# Designing a helical minibinder against a winged helix-turn-helix domain

## The starting design and how it sits

The target is a winged helix-turn-helix domain-containing protein from Thiothrix; domains of this family commonly bind DNA. Both the structures and the outcomes described here come from computational prediction, and nothing has been measured at the bench.

Target sequence: MDEKKATPKAAHETQNHDSNSPTLLKPKSQREYRLLSALVKGEVMRYELDLIIGAQNSPEYVSRLRMAGWDIRTERIPMIDRDGHKVRVGRYKLSDEHRALAAKLLNNGG

The binder is a 71-residue minibinder, and its starting design is the first lead.

Starting design: NDAGLSLAERRRRYERARALYIAANLRLWRYEEENGPEGADPARLRALKAEVRRRQDRFYDLMIRYPELFQ

This is the structural model for those sequences.
Amino acid sequence: MDEKKATPKAAHETQNHDSNSPTLLKPKSQREYRLLSALVKGEVMRYELDLIIGAQNSPEYVSRLRMAGWDIRTERIPMIDRDGHKVRVGRYKLSDEHRALAAKLLNNGG
Amino acid sequence: NDAGLSLAERRRRYERARALYIAANLRLWRYEEENGPEGADPARLRALKAEVRRRQDRFYDLMIRYPELFQ
């Protein structure tokens, strides 16, 4: 792993980091499939996550995709909730590289 | 009246509503941070909160109205 210099987030490396070093596993469930598909289309807010997953433990599915190798970033957006409280709302986004890979994977059904 | 809107048009409407909601929140947040409770003008604060409410209502309305965006 050649990341002593700079933090090459774009997976820029020179070591034994071969071309399939990120093992990107296909979604294992419809919930994971829907989430990955949504991330290909754009950013996903925490609010949208519950609708996409259809379950109360929706952040678990972000974790499952991350464990499957998908580079999903979380940005916290400062907002005011309906009760007037300051909160930070998660916004999930695939890296540009993984967004392209996911789009190919989901379109290649065979 | 959104009868006949394509999926792409519905997605654009939703994404715009989402962006406007986020922007309104950031404006309110920044105003409060810059002015604090003693420096905030009540009329300005009220206007910023009303804008957040308006954008929130639209954002949630489109989220419910266009469930196909989340399939």
């Amino acid at each position: 792993m050649d990341e002593k210099k700079a933090t090459p987030k774009a997976a820029h490396e020179t070591q034994n980091h071969d071309s399939n070093s990120p093992t990107l596993l296909k979604p294992k469930s419809q919930r994971e499939y829907r989430l990955l598909s949504a991330l290909v289309k754009g950013e996903v807010m925490r609010y949208e996550l519950d609708l996409i997953i259809g379950a109360q433990n929706s952040p678990e599915y972000v974790s499952r995709l991350r464990m499957a190798g998908w580079d999903i970033r979380t940005e916290r957006i400062p907002m005011i909730d309906r009760d007037g409280h300051k909160v930070r709302v998660g916004r999930y986004k695939l890296s540009d590289e993984h967004r392209a890979l996911a789009a190919k994977l989901l379109n290649n059904g065979g | 009246n959104d009868a006949g809107l394509s999926l792409a048009e519905r997605r654009r409407r939703y994404e715009r509503a989402r962006a406007l909601y986020i922007a309104a929140n950031l404006r309110l947040w920044r105003y409060e941070e810059e002015n604090g409770p003693e420096g905030a003008d009540p009329a300005r604060l009220r206007a910023l909160k009303a804008e957040v409410r308006r954008r929130q209502d639209r954002f949630y309305d489109l989220m419910i109205r266009y469930p196909e965006l989340f399939q």

Most of the modelled contacts come from the binder's helix 1. Near its beginning, Tyr14 and Arg18 meet target Glu48, with Arg18 forming a salt bridge to it and also hydrogen bonding to the backbone of target Glu43. Further along, Tyr21, Ile22, Asn25, Leu26, Leu28 and Trp29 lie against a target strand running from Pro78 to Ile80, with Ile22 also touching target Met45 and Trp29 touching Lys86. Helix 2 contributes Phe59, Tyr60 and Met63 around target Tyr47, and Phe70, in the closing loop, rests on target Glu48 and Leu51. One blemish is binder Arg11, which sits near target Lys41, a residue of like charge.

## Leucine at 18 and isoleucine at 60

This design puts leucine in place of Arg18 and isoleucine in place of Tyr60. It is predicted to bind more tightly or more weakly depending on what those two side chains were doing, and the answer is more weakly; the lead stays as it was. Arg18 had its salt bridge to target Glu48, and Tyr60 lay against target Tyr47 and Arg82. Neither replacement is placed with confidence. Leucine cannot pair with an acidic residue, which may explain part of the loss, but the two mutations are not separated here.

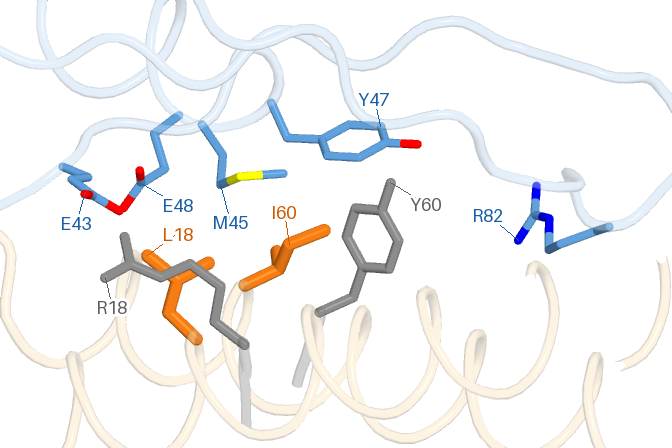
Close-up of leucine in place of Arg18 and isoleucine in place of Tyr60 (old side chains gray, new ones orange), with target Glu43, Met45, Tyr47, Glu48 and Arg82 in blue. In every panel, a dashed line is a polar contact in that particular model; the discussion ignores those that don't recur across predictions.

## Glutamine at 18

Here the only mutation is glutamine in place of Arg18. Predicted affinity is lower, and the lead is unchanged. Arginine offered target Glu48 a full positive charge, as well as touching Met45 and hydrogen bonding to the backbone of Glu43. Glutamine is polar but neutral, and the model does not settle where it goes. The likely reason is the missing charge, since polarity alone does not replace it.

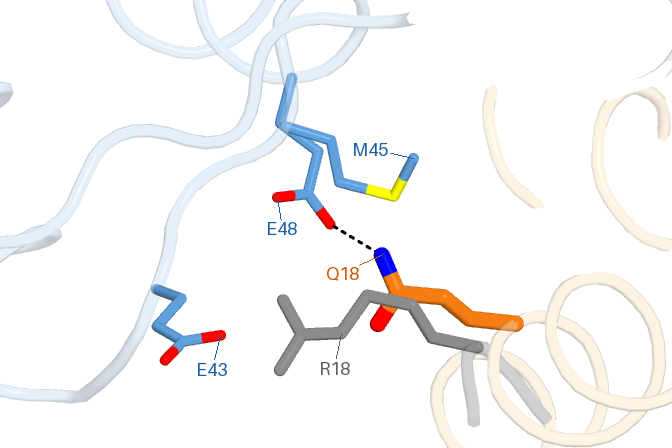
Close-up of glutamine in place of Arg18, with target Glu43, Met45 and Glu48.

## Valine at 22 and phenylalanine at 28

Valine replaces Ile22 and phenylalanine replaces Leu28, both on helix 1. The pair is predicted to be harmless, leaving affinity about level, and the lead does not change. Ile22 had touched target Met45 and Met79, and Leu28 had touched Ile80. The new side chains are not confidently positioned, so the contacts cannot say why. Both changes keep the surface greasy, which may be why little is lost.

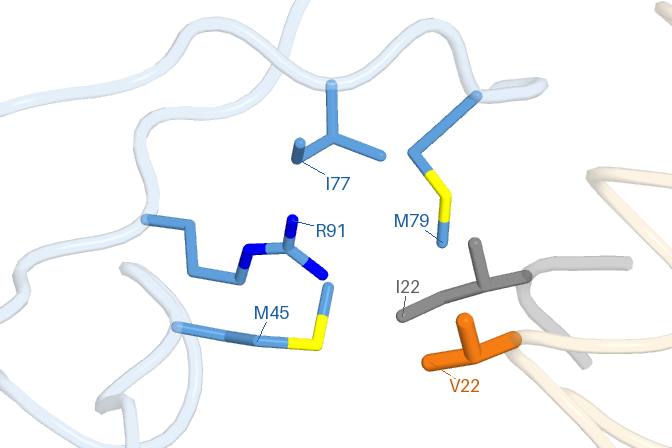
Close-up of valine in place of Ile22, with target Met45, Ile77, Met79 and Arg91.

## Asparagine at 51

Asparagine takes the place of Glu51 on helix 2. The mutation is predicted to make little difference, and the lead is retained. Glu51 has no lasting contact with the target, and the asparagine has no reliable placement either. A position that does not touch the partner probably has little to lose.

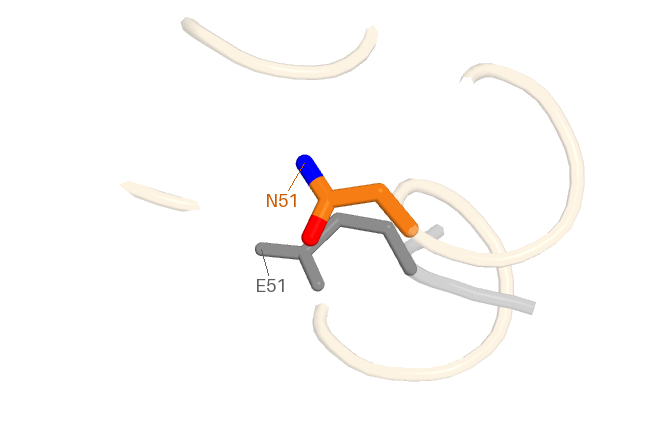
Close-up of asparagine in place of Glu51, with no target residue close enough to be drawn.

## Methionine at 22 and histidine at 59

This design carries methionine in place of Ile22 and histidine in place of Phe59. It is predicted to bind more tightly, and it becomes the current lead. Met22 keeps the contacts with target Met45 and Met79 and adds Tyr47. His59 still lies against Tyr47, as the phenylalanine did, and now hydrogen bonds to it as well. Leu26 loses its contact with target Pro78. A longer greasy side chain and a ring with polar atoms both plausibly suit this patch, but the gain belongs to the pair.

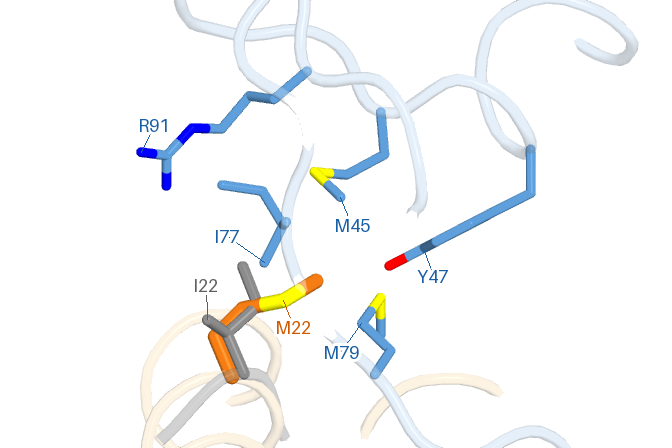
Close-up of methionine in place of Ile22, with target Met45, Tyr47, Ile77, Met79 and Arg91.

## Arginine at 14

Arginine replaces Tyr14, near the start of helix 1. It is predicted to weaken binding, so the lead stands. Tyr14 both hydrogen bonds to target Glu48 and lies against it. Arginine forms a salt bridge with the same glutamate, and Met63 gains a contact there while Phe70 loses one. The new charge pair apparently does not make up for the lost aromatic ring.

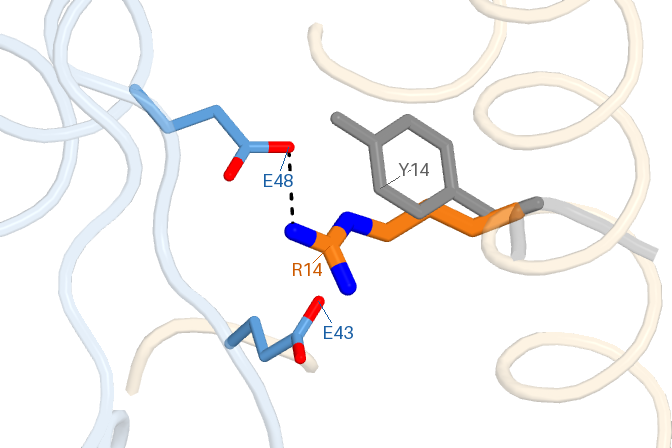
Close-up of arginine in place of Tyr14, with target Glu43 and Glu48.

## Aspartate at 15

Aspartate stands in for Glu15, one step further along helix 1. Predicted affinity is essentially unchanged, and the lead remains. Glu15 makes only a marginal contact with target Lys41, and the shorter aspartate makes no lasting one. The charge is the same and the original contact was slight, so a small effect is unsurprising.

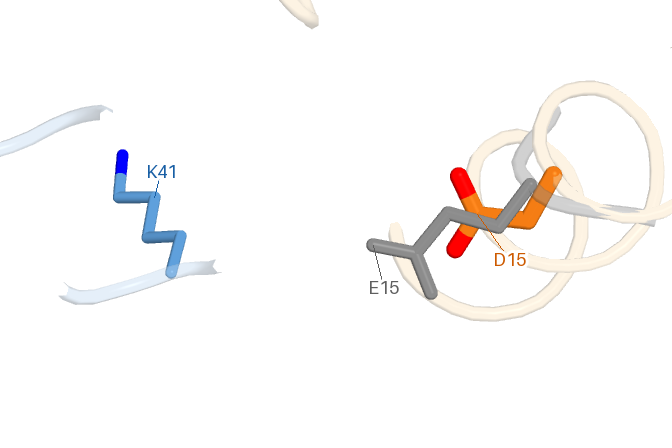
Close-up of aspartate in place of Glu15, with target Lys41.

## Isoleucine at 52 and valine at 68

Isoleucine replaces Val52 on helix 2, and valine replaces Glu68 in the closing loop. Together they are predicted to strengthen binding, and this design becomes the current lead. Val52 had no steady contact, whereas Ile52 reaches target Ile80, greasy against greasy. Position 68 touches nothing consistently before or after. A salt bridge between binder Glu33 and target Lys86 disappears. Ile52 offers the only visible new contact, but the mutations were not tried apart.

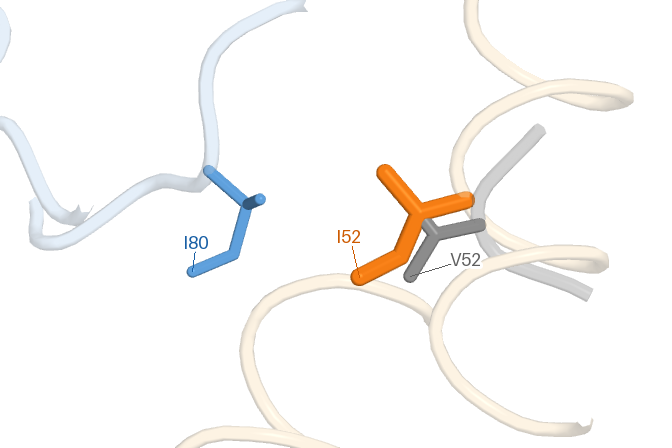
Close-up of isoleucine in place of Val52, with target Ile80.

## Phenylalanine at 21 and isoleucine at 28

Two helix 1 mutations come together: phenylalanine in place of Tyr21 and isoleucine in place of Leu28. The design is predicted to bind much more weakly, and the lead is kept. Phe21 holds on to target Met79 and adds Tyr47, so its contacts show no obvious fault. Ile28, by contrast, has only a faint contact with target Ile80, where Leu28 had a firm one. That may account for some of the damage, though this pair alone cannot show it.

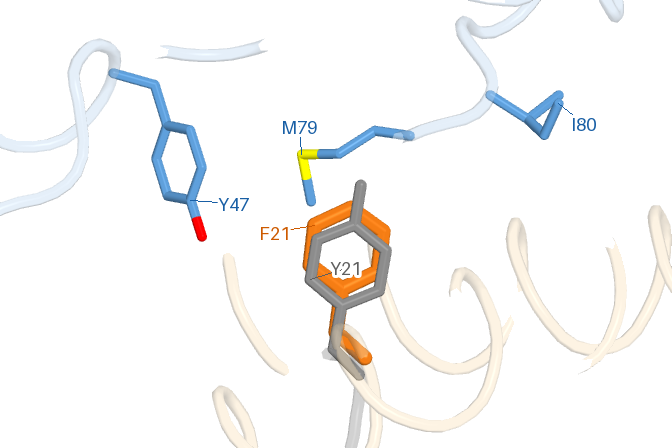
Close-up of phenylalanine in place of Tyr21, with target Tyr47, Met79 and Ile80.

## Glutamine at 25 and arginine at 60

Glutamine replaces Asn25, and arginine replaces Tyr60. The pair is predicted to destabilize the complex, and the lead is unchanged. Gln25 keeps the hydrogen bond to the backbone of target Ile80 and the contact with Met79, and adds one with the Ile80 side. Arg60 gives up the contact with target Tyr47 and sits near Arg82, a like charge. Phe70 also loses target Glu48. Repulsion at position 60 is a plausible cause, but the share owed to glutamine is unknown.

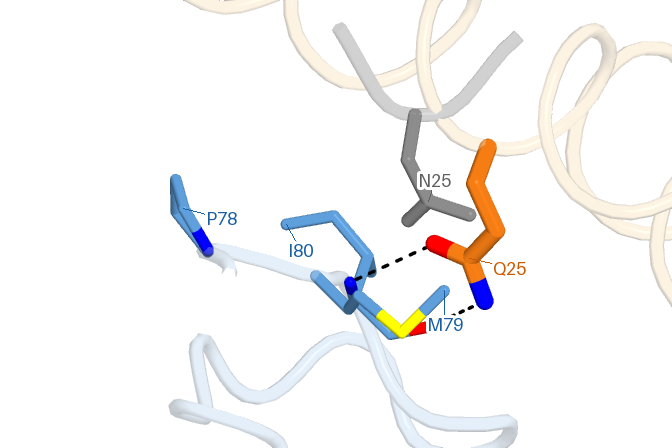
Close-up of glutamine in place of Asn25, with target Pro78, Met79 and Ile80.

## Asparagine at 14 and methionine at 53

Asparagine replaces Tyr14, and methionine replaces Arg53 on helix 2. Predicted affinity is much lower, and the lead stays. Tyr14 had its hydrogen bond and contact with target Glu48, while Arg53 hydrogen bonded to the backbone of target Arg82. Neither new side chain has a dependable position. Asparagine lacks the aromatic ring and methionine cannot replace arginine's hydrogen bond, so either loss could matter.

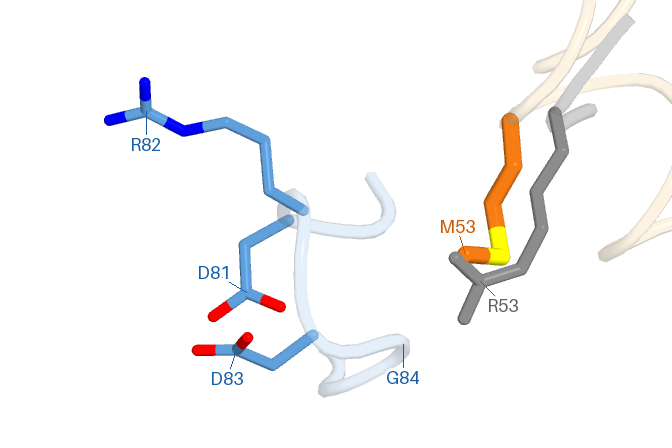
Close-up of methionine in place of Arg53, with target Arg82, Asp81, Asp83 and Gly84.

## Tyrosine at 18

Tyrosine takes the place of Arg18. The mutation is predicted to be very harmful, and the lead is not replaced. In the lead, Arg18 pairs with target Glu48 and hydrogen bonds to the backbone of Glu43. The model gives tyrosine no clear resting place. Like leucine and glutamine before it, tyrosine carries no positive charge to offer Glu48, which is the simplest explanation.

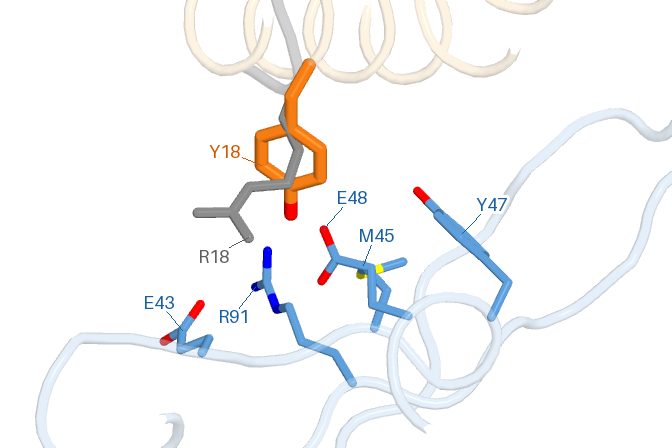
Close-up of tyrosine in place of Arg18, with target Glu43, Met45, Tyr47, Glu48 and Arg91.

## Glutamate at 22 and alanine at 51

Glutamate replaces Met22, and alanine replaces Glu51. The design is predicted to bind far more weakly, and the lead holds. Met22 was nestled among target Met45, Ile77 and Met79; Glu51 had no steady contact. The new side chains are not reliably placed. A negative charge among greasy residues is a likely culprit, although alanine's part is not isolated.

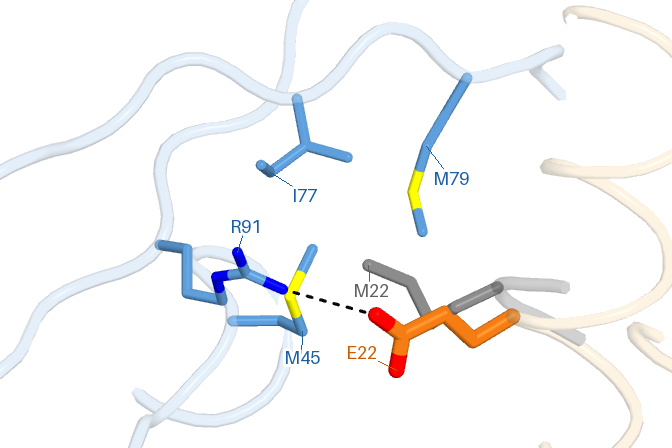
Close-up of glutamate in place of Met22, with target Met45, Ile77, Met79 and Arg91.

## Phenylalanine at 21 and methionine at 32

Phenylalanine again replaces Tyr21, this time with methionine in place of Glu32. The pair is predicted to be neutral, and the lead carries on. Phe21 keeps the contact with target Met79. Met32 lies against target Lys86, where Glu32 had formed a salt bridge. Contact with the lysine's long side chain may offset the lost charge pair, though two opposing effects could also be cancelling.

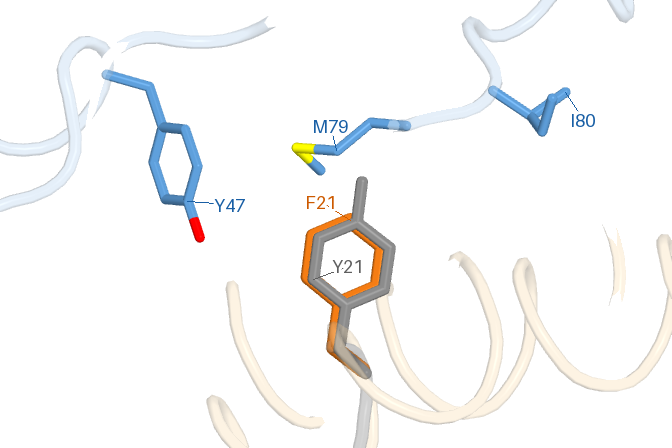
Close-up of phenylalanine in place of Tyr21, with target Tyr47, Met79 and Ile80.

## Isoleucine at 28

Isoleucine replaces Leu28, now on its own. It is predicted to weaken binding, and the lead does not move. The firm contact with target Ile80 shrinks to a faint one, as it did when phenylalanine at 21 came along. Both side chains are equally greasy, so the difference is probably one of shape.

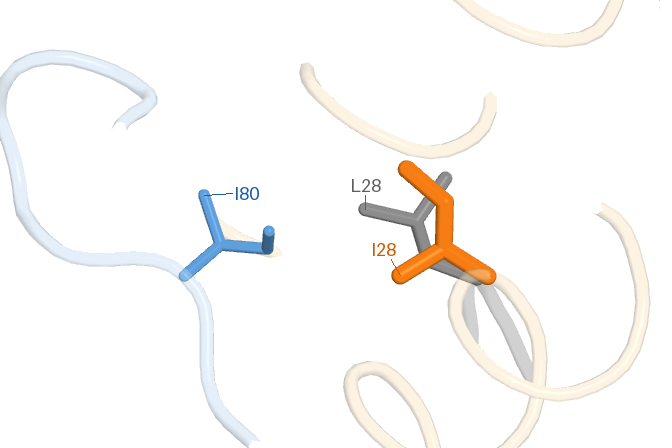
Close-up of isoleucine in place of Leu28, with target Ile80.

## Serine at 25

Serine replaces Asn25, midway along helix 1. Predicted affinity is much higher, and this design becomes the current lead. Ser25 keeps the contact with target Met79 and the hydrogen bond to the backbone of Ile80, and also touches Ile80 itself. Around it, Trp29 gains a hydrogen bond to the backbone of Met79, and Gln56 gains hydrogen bonds to the backbones of Ile80 and Asp81. A smaller polar side chain may let the neighbors come closer.

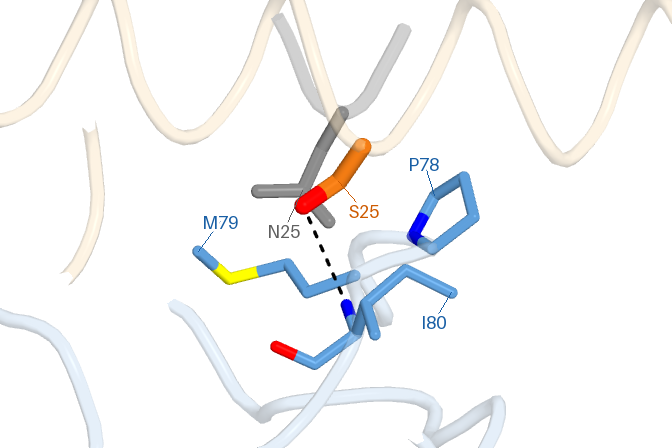
Close-up of serine in place of Asn25, with target Pro78, Met79 and Ile80.

## Phenylalanine at 25

Phenylalanine replaces Ser25. The mutation is predicted to weaken binding severely, and the lead is unchanged. Serine had its contacts with target Met79 and Ile80 and its hydrogen bond to the Ile80 backbone. Phenylalanine cannot make that bond, and the model finds no trustworthy position for it. Its bulk is probably also poorly suited to a spot where serine fits.

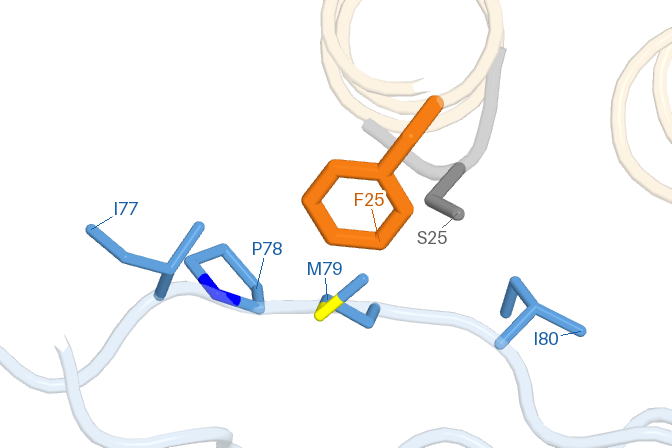
Close-up of phenylalanine in place of Ser25, with target Ile77, Pro78, Met79 and Ile80.

## The final design

The best design overall is the one with serine at 25. It also carries methionine at 22, isoleucine at 52, histidine at 59 and valine at 68, and its predicted affinity is far higher than that of the starting design.

Final design: NDAGLSLAERRRRYERARALYMAASLRLWRYEEENGPEGADPARLRALKAEIRRRQDRHYDLMIRYPVLFQ

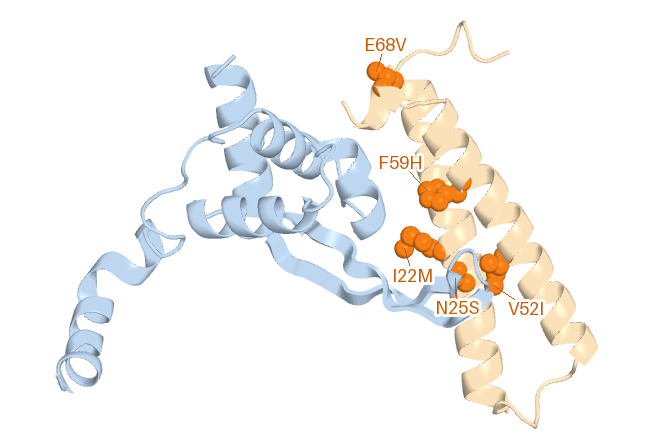
The whole final complex, with the target in pale blue, the binder in pale orange, and the side chains that differ from the start as orange spheres.

## What this target wants from a binder

The predictions favor a binder whose helix 1 carries charge at one end and a close, mostly greasy fit along the rest. At position 18, facing target Glu48, they favor arginine: leucine, glutamine and tyrosine all fared worse, although leucine was tried only alongside another mutation. At 14, beside the same glutamate, they favor tyrosine; arginine alone weakened predicted binding, and asparagine did so in a pair.

Against the target's strand from Pro78 to Ile80, position 25 appears to want a small polar side chain. Serine gave a large predicted gain and phenylalanine a large loss, while glutamine remains unclear because it came with arginine at 60. Position 28 favors leucine over isoleucine; phenylalanine there, paired with valine at 22, was about neutral. Position 22 seems to want an uncharged, greasy side chain. Methionine was part of a gain and glutamate part of a large loss.

On helix 2, histidine at 59 and isoleucine at 52 each belong to a favorable pair, so their individual value is likely but unproven. Position 60 looks best left as tyrosine, with a positive charge near target Arg82 a reasonable thing to avoid. Positions 15 and 51, which have little or no contact, seem tolerant of modest changes, and are less promising places to look for affinity.